The target is a DUF3263 domain-containing protein from Corynebacterium, or possibly one domain of it. Its site is largely helical, with hydrophobic and amide side chains set among several arginines.

Target sequence: MPIHYLDLLAFEEKAPRSLGAKEEAIRELGLTPVRYYQMLNVAIDDPTVIAEYPLLTARLRRRRDTR

The starting design is an 85-residue minibinder: SEEEEEIREISRYYKADLKTLNKLLKKVKNEEIRAYIKELISSLKKGLKAKTAKEMRKIPSDLALEFILMKVEEDEEEKAEEEEQ

The predicted pose of the binder on its target:
Amino acid sequence: MPIHYLDLLAFEEKAPRSLGAKEEAIRELGLTPVRYYQMLNVAIDDPTVIAEYPLLTARLRRRRDTR
Amino acid sequence: SEEEEEIREISRYYKADLKTLNKLLKKVKNEEIRAYIKELISSLKKGLKAKTAKEMRKIPSDLALEFILMKVEEDEEEKAEEEEQ
Repeated sequence: MPIHYLDLLAFEEKAPRSLGAKEEAIRELGLTPVRYYQMLNVAIDDPTVIAEYPLLTARLRRRRDTR
Repeated sequence: SEEEEEIREISRYYKADLKTLNKLLKKVKNEEIRAYIKELISSLKKGLKAKTAKEMRKIPSDLALEFILMKVEEDEEEKAEEEEQ
């Protein structure tokens, strides 16, 4: 896997708000949107990632769990 | 064992998601969205073949399914707007 979890969170933090623009930015990373969100779903439970992005990971977990 | 129960519980969630995705695939005509649905279906089917809960937990679908549902809603809104014009 060429992309580390911390890189995913750095990308998520700065990602475009528009769904279409975010999809294009994700593809520029070399990922499909489906793969990106699967990796992100795993990354937000990683203790190292949580320590670095405590607010962002908490927000993403709330969104996941409400679903 | 605890691991076997976890595998069964995760498998139930994956199977429920597969049912939802297969229903969507029958209704969705947009080729790009259909490709996303098929990709997630393939991933979940691989997850059901995992031998350990650790391997199975690496293929979670919650955020990916949310993305797909948002794309479906966007597509439906575009079609509804076109019909109103």

All structures and binding effects described here are computed, and however plausible, none has been measured.

At the start, the binder's second helix lies against target Pro33, Val34 and Gln38, while its fourth reaches from target Leu19 across Tyr37 to Arg64. Each mutant is built from the best binder so far, the incumbent, and compared with it.

What happens with Lys58 to Gln and Glu77 to Ala? Predicted binding is essentially unchanged. Binder position 58 only grazes target Val42 with either side chain, and position 77 makes no lasting contact, so there seems little to gain or lose.

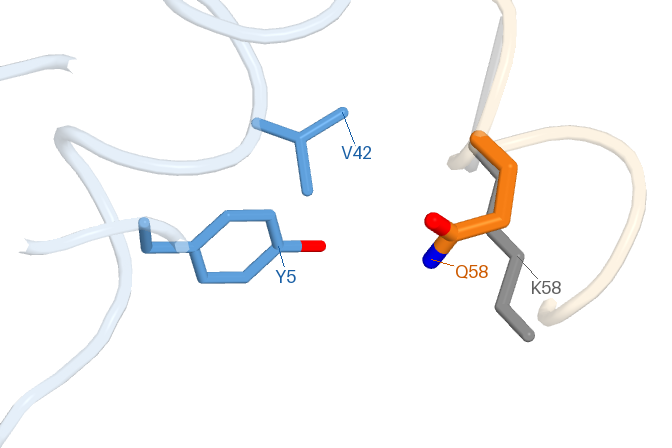
Lys58 to Gln, with the old side chain gray, the new one orange, and target Tyr5 and Val42 blue. Each close-up shows one of several predicted models, with close polar atoms joined by dashes; the text goes by what most predictions agree on, which may be fewer bonds.

How about Glu32 to Lys with Tyr36 to Leu? The calculation has no real preference, and the starting design stays. The binder loses a salt bridge to target Arg27 and hydrogen bonds to target Glu23 and Arg27, but leucine still covers target Pro33 and Val34. Those polar links appear dispensable.

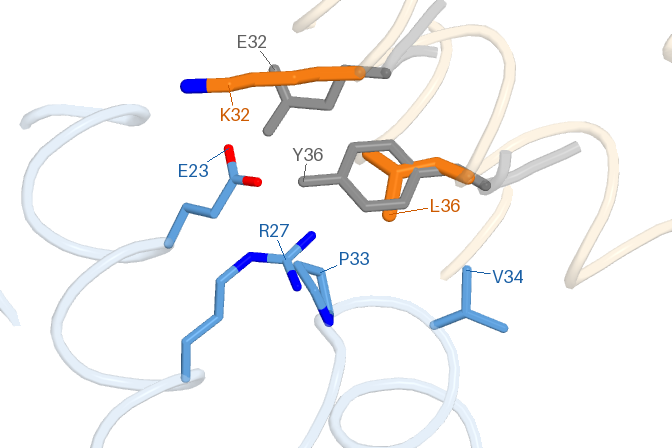
Tyr36 to Leu and Glu32 to Lys, with target Glu23, Arg27, Pro33 and Val34.

What do Tyr13 to Arg, Pro60 to Gly and Phe67 to Tyr do together? Predicted binding is improved, and this mutant becomes the incumbent. Binder Tyr67 keeps the ring's packing against target Leu19, Glu23, Pro33 and Tyr37 and adds a hydrogen bond to that glutamate. Near the new glycine, the backbones of binder Ile59 and Leu63 gain hydrogen bonds to target Gln38 and Asn41, respectively. Position 13 makes no steady contact, so the hydroxyl or a more flexible loop may be responsible, though neither is isolated.

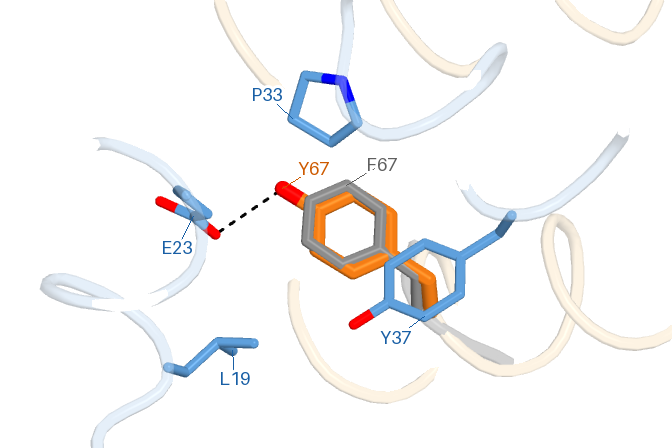
Phe67 to Tyr, with target Leu19, Glu23, Pro33 and Tyr37.

What follows from Ser43 to His and Ala64 to Lys? The modelled interaction gets much weaker. The binder sits differently, serine's hydrogen bond to target Gln38 disappears, and neither new residue holds a contact. Binder Ala64 lies close to target Val34, Tyr37 and Gln38, perhaps leaving no room for lysine.

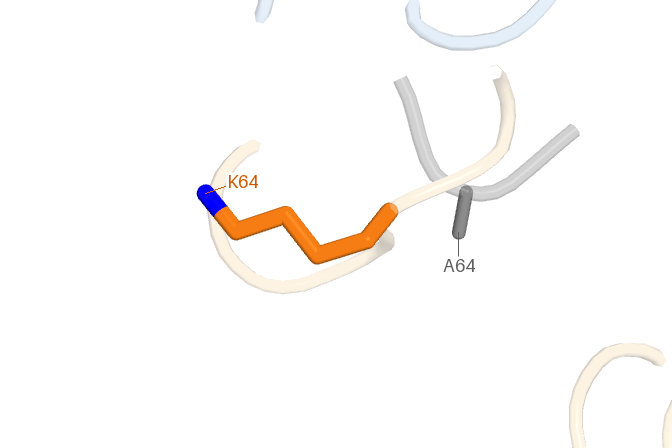
Ala64 to Lys, with the old binder laid onto the new pose and no target residue near enough to draw.

How do Leu40 to Phe, Leu65 to Ala and Leu69 to Val fare? They are disfavored by the calculation. Binder Phe40 still meets target Val34 but leaves target Gln38, which also loses its bond to the binder's backbone. Position 65 keeps touching target Arg67 and position 69 stays uninvolved, so the disturbed glutamine is a plausible cause.

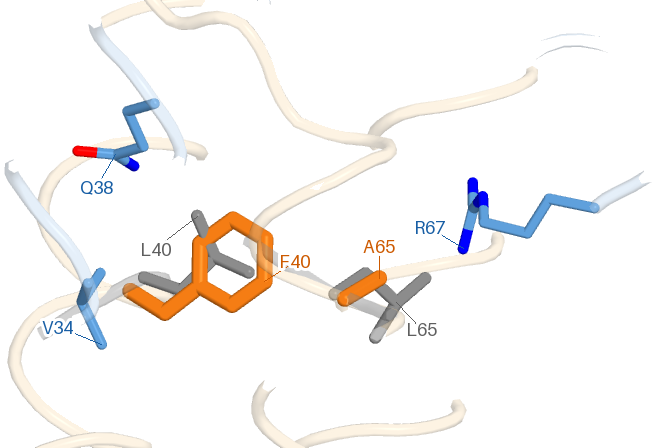
Leu40 to Phe and Leu65 to Ala, with target Val34, Gln38 and Arg67.

What about Ser43 to Glu, Gly60 to Ala and Leu63 to Glu? This mutant is far less likely to bind, by the model. Binder Leu63 nestles among target Tyr37, Leu40, Asn41 and Arg64, whereas glutamate retains only the tyrosine. Binder Glu43 still bonds to target Gln38, making the lost hydrophobic packing the leading suspect.

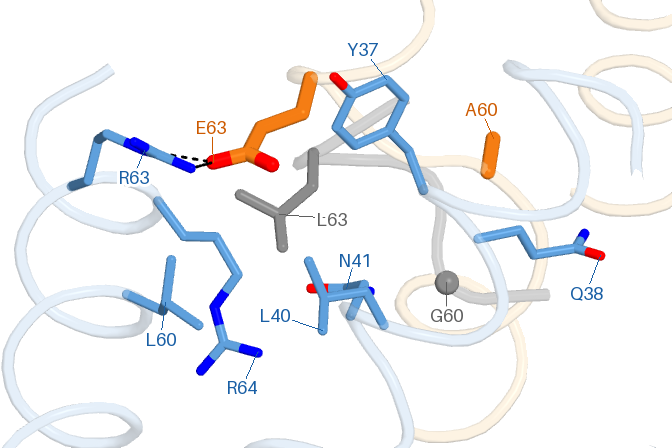
Leu63 to Glu and Gly60 to Ala, with target Tyr37, Leu40, Asn41 and Arg64.

Does pairing Arg57 to Leu with Gly60 to Thr matter? Predicted binding is sharply reduced. Position 57 brushes target Val42 either way. Binder Thr60 now hydrogen-bonds to target Asn41 through its backbone, while binder Leu63 loses its own bond there. A branched side chain may distort the loop.

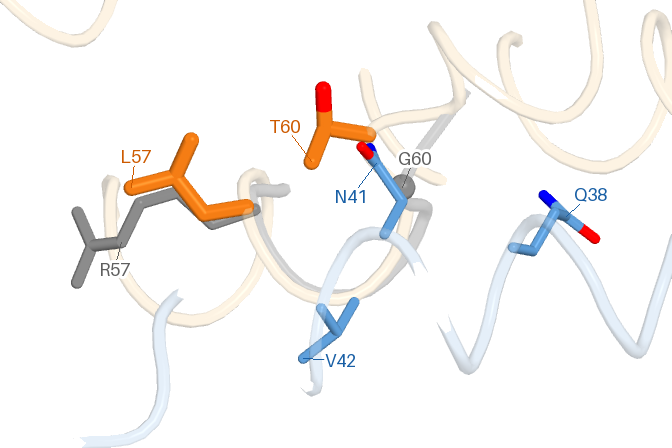
Gly60 to Thr and Arg57 to Leu, with target Gln38, Asn41 and Val42.

What comes of Asp62 to Phe with Leu63 to Glu? The pair is predicted to destabilize the complex greatly. Phenylalanine cannot keep the salt bridge to target Arg67. Glutamate forms one with target Arg63, but binder Glu66 loses that same partner, and most of leucine's packing vanishes again.

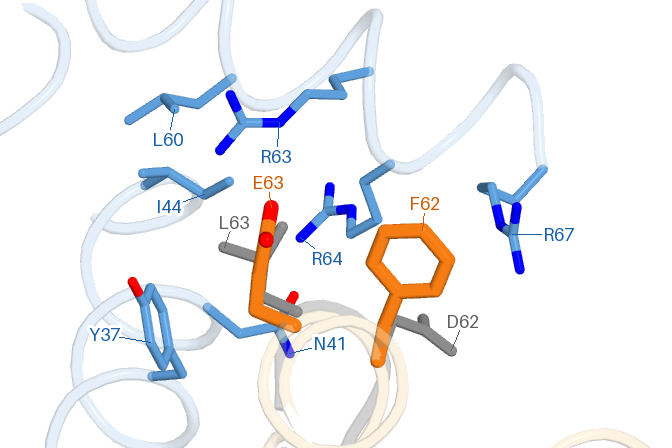
Leu63 to Glu and Asp62 to Phe, with target Tyr37, Arg63, Arg64 and Arg67.

Where do Tyr36 to Lys and Ser61 to Pro lead? The modelled interaction gets stronger, and both mutations pass into the incumbent. Lysine rests on target Val34, although it brings a like charge near target Arg27, which loses its bonds to binder positions 32 and 36. Meanwhile, binder Ala64 gains packing against target Tyr37, and binder Tyr67 against target Val34. Proline hardly contacts the target but may steady the start of the fourth helix. Either mutation could underlie the closer fit.

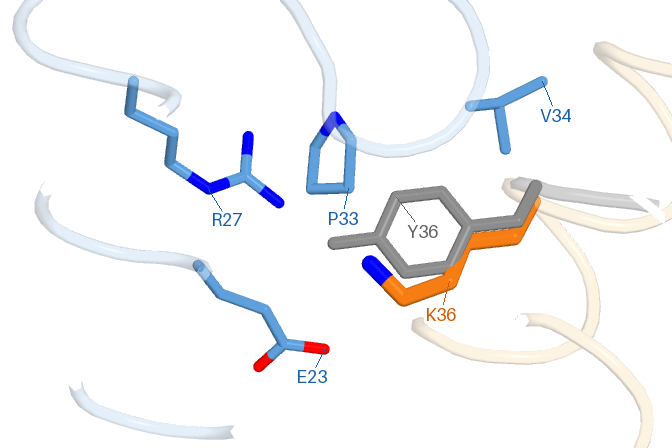
Tyr36 to Lys, with target Glu23, Arg27, Pro33 and Val34.

What is the effect of Lys36 to Ala, Leu40 to Ala and Leu63 to Ile? The calculation strongly disfavors them. It finds no reliable placement for the binder, so new contacts cannot be read. The alanines plausibly strip cover from target Val34, while isoleucine reshapes a closely fitted side chain.

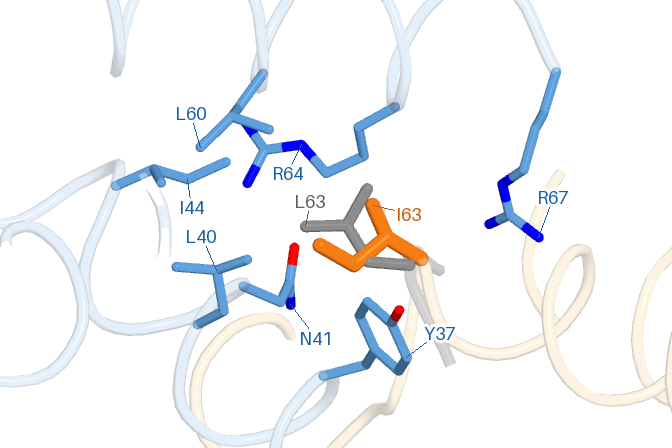
Leu63 to Ile, with target Tyr37, Leu40, Asn41 and Arg64.

And Leu40 to Ala with Ser43 to Ala? Predicted binding is greatly reduced, and the docking is again uncertain. Both original side chains meet target Gln38, one by packing and one by a hydrogen bond, suggesting that together they anchor the second helix.

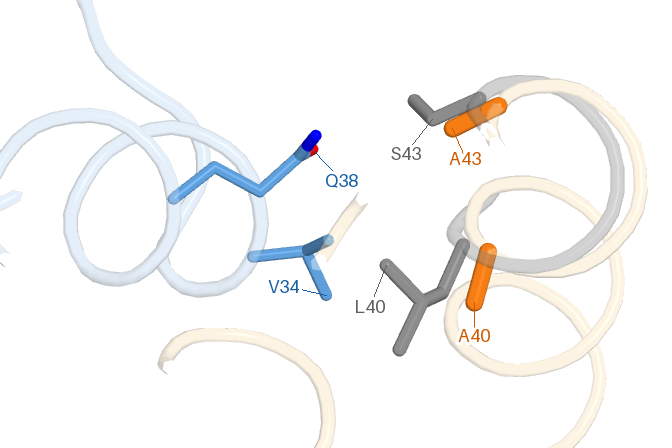
Leu40 to Ala and Ser43 to Ala, laid onto the earlier pose, with target Val34 and Gln38.

How does a mutant with Gly60 to Ala, Leu63 to Glu and Met70 to Lys compare? By the model, it is much less likely to bind. Binder Glu63 keeps much of the packing and pairs with target Arg67, but loses touch with target Leu40. Binder Asp17 and Asp62 both lose their bridges to that arginine, so the new charge seems to displace existing partners. Position 70 has no steady contact before or after.

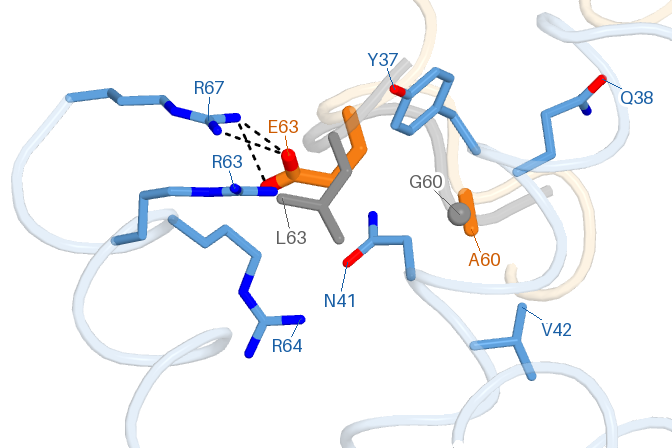
Leu63 to Glu and Gly60 to Ala, with target Tyr37, Asn41, Arg64 and Arg67.

What if Ser43 to Asp, Ile59 to Pro and Leu63 to Arg are combined? They are predicted to destabilize the complex severely, leaving no trustworthy arrangement to inspect. Proline may bend the backbone that bonds to target Gln38, aspartate changes another partner of that glutamine, and arginine could repel target Arg64.

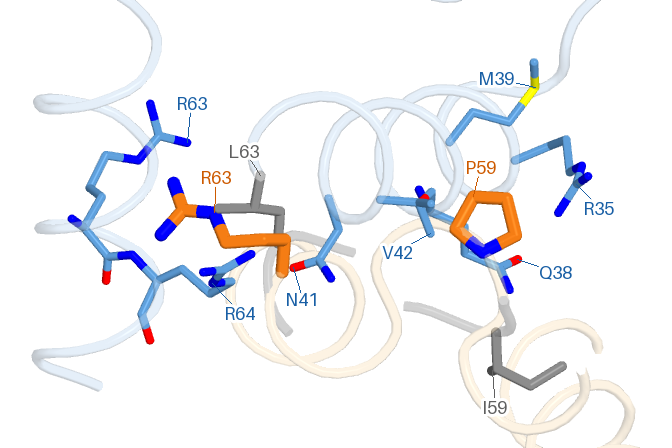
Leu63 to Arg and Ile59 to Pro, laid onto the earlier pose, with target Gln38, Asn41 and Arg64.

What do Lys36 to Met, Arg57 to Trp and Ile59 to His bring? The modelled interaction gets weaker. The mutated positions largely keep their contacts, which leaves the cause unclear. It may be indirect, as the fourth helix loses its backbone bond to target Asn41 and some packing against target Tyr37 and Glu23.

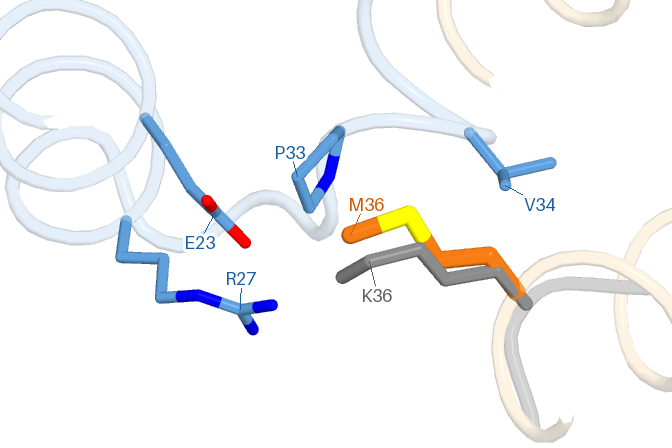
Lys36 to Met, with target Glu23, Arg27, Pro33 and Val34.

How does the design respond to Asp17 to Asn and Arg57 to Leu? Predicted binding stays about level, and the incumbent remains. Binder Asp17's salt bridge to target Arg67 goes at little apparent cost, and position 57 still skims target Val42. Tolerance of leucine here suggests that threonine at 60 was the problem in the earlier pairing.

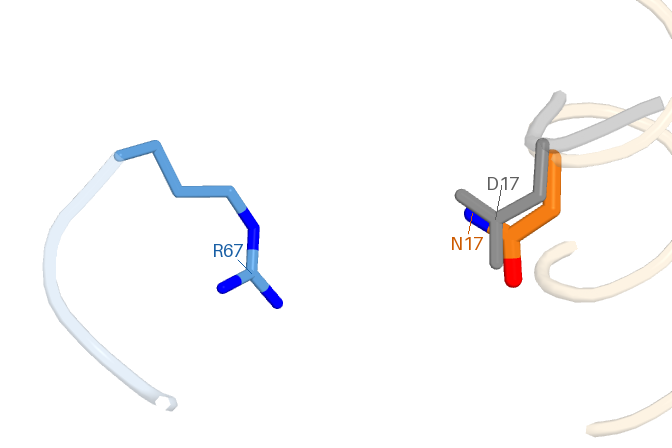
Asp17 to Asn, with target Arg67.

What results from Leu63 to Val, Tyr67 to Asn and Glu74 to Asp? The mutant is heavily disfavored by the calculation, with no dependable bound structure. Binder Glu74 only grazes target Leu19 in the incumbent, so the likelier cause is shrinking the two side chains that pack broadly around target Tyr37.

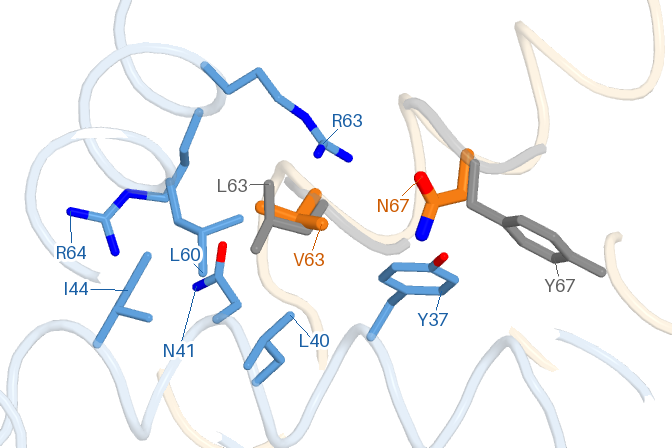
Leu63 to Val and Tyr67 to Asn, laid onto the earlier pose, with target Tyr37, Leu40, Asn41 and Arg64.

The best design overall carries Tyr13 to Arg, Tyr36 to Lys, Pro60 to Gly, Ser61 to Pro and Phe67 to Tyr. Its predicted binding is greatly improved over the start, and its interface is modelled with confidence.

Final sequence: SEEEEEIREISRRYKADLKTLNKLLKKVKNEEIRAKIKELISSLKKGLKAKTAKEMRKIGPDLALEYILMKVEEDEEEKAEEEEQ

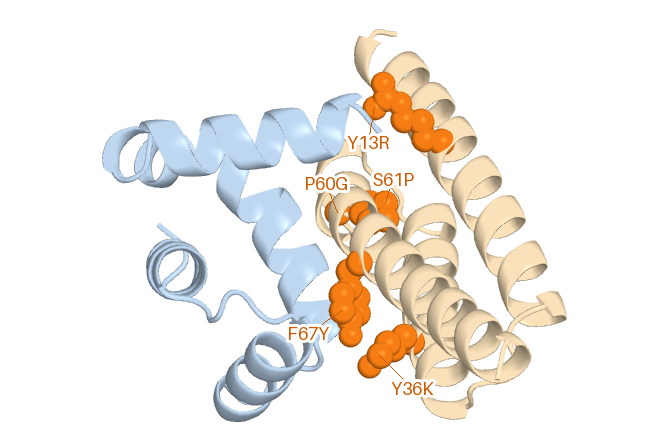
The final complex, with the target pale blue, the binder pale orange, and side chains that differ from the start as orange spheres.

Against this target, the predictions favor a hydrophobic center on the binder's fourth helix: leucine at 63 against target Tyr37 and Leu40, a small alanine at 64, and an aromatic ring at 67, where tyrosine can also bond to target Glu23. On the second helix, they favor leucine at 40 and serine at 43 to hold target Val34 and Gln38. Glycine at 60 and proline at 61 accompany the best modelled fit, with nearby backbone bonds to target Gln38 and Asn41.

Binder Asp62, Glu66 and Lys71 supply complementary charges around that center, while the salt bridges from positions 17 and 32 look optional. The combinations the predictions disfavor put charge at 63, add bulk at 60 or 64, or trim the side chains at 40, 43, 63 and 67. In these models, a new salt bridge to a target arginine does not make up for disturbing the packed center.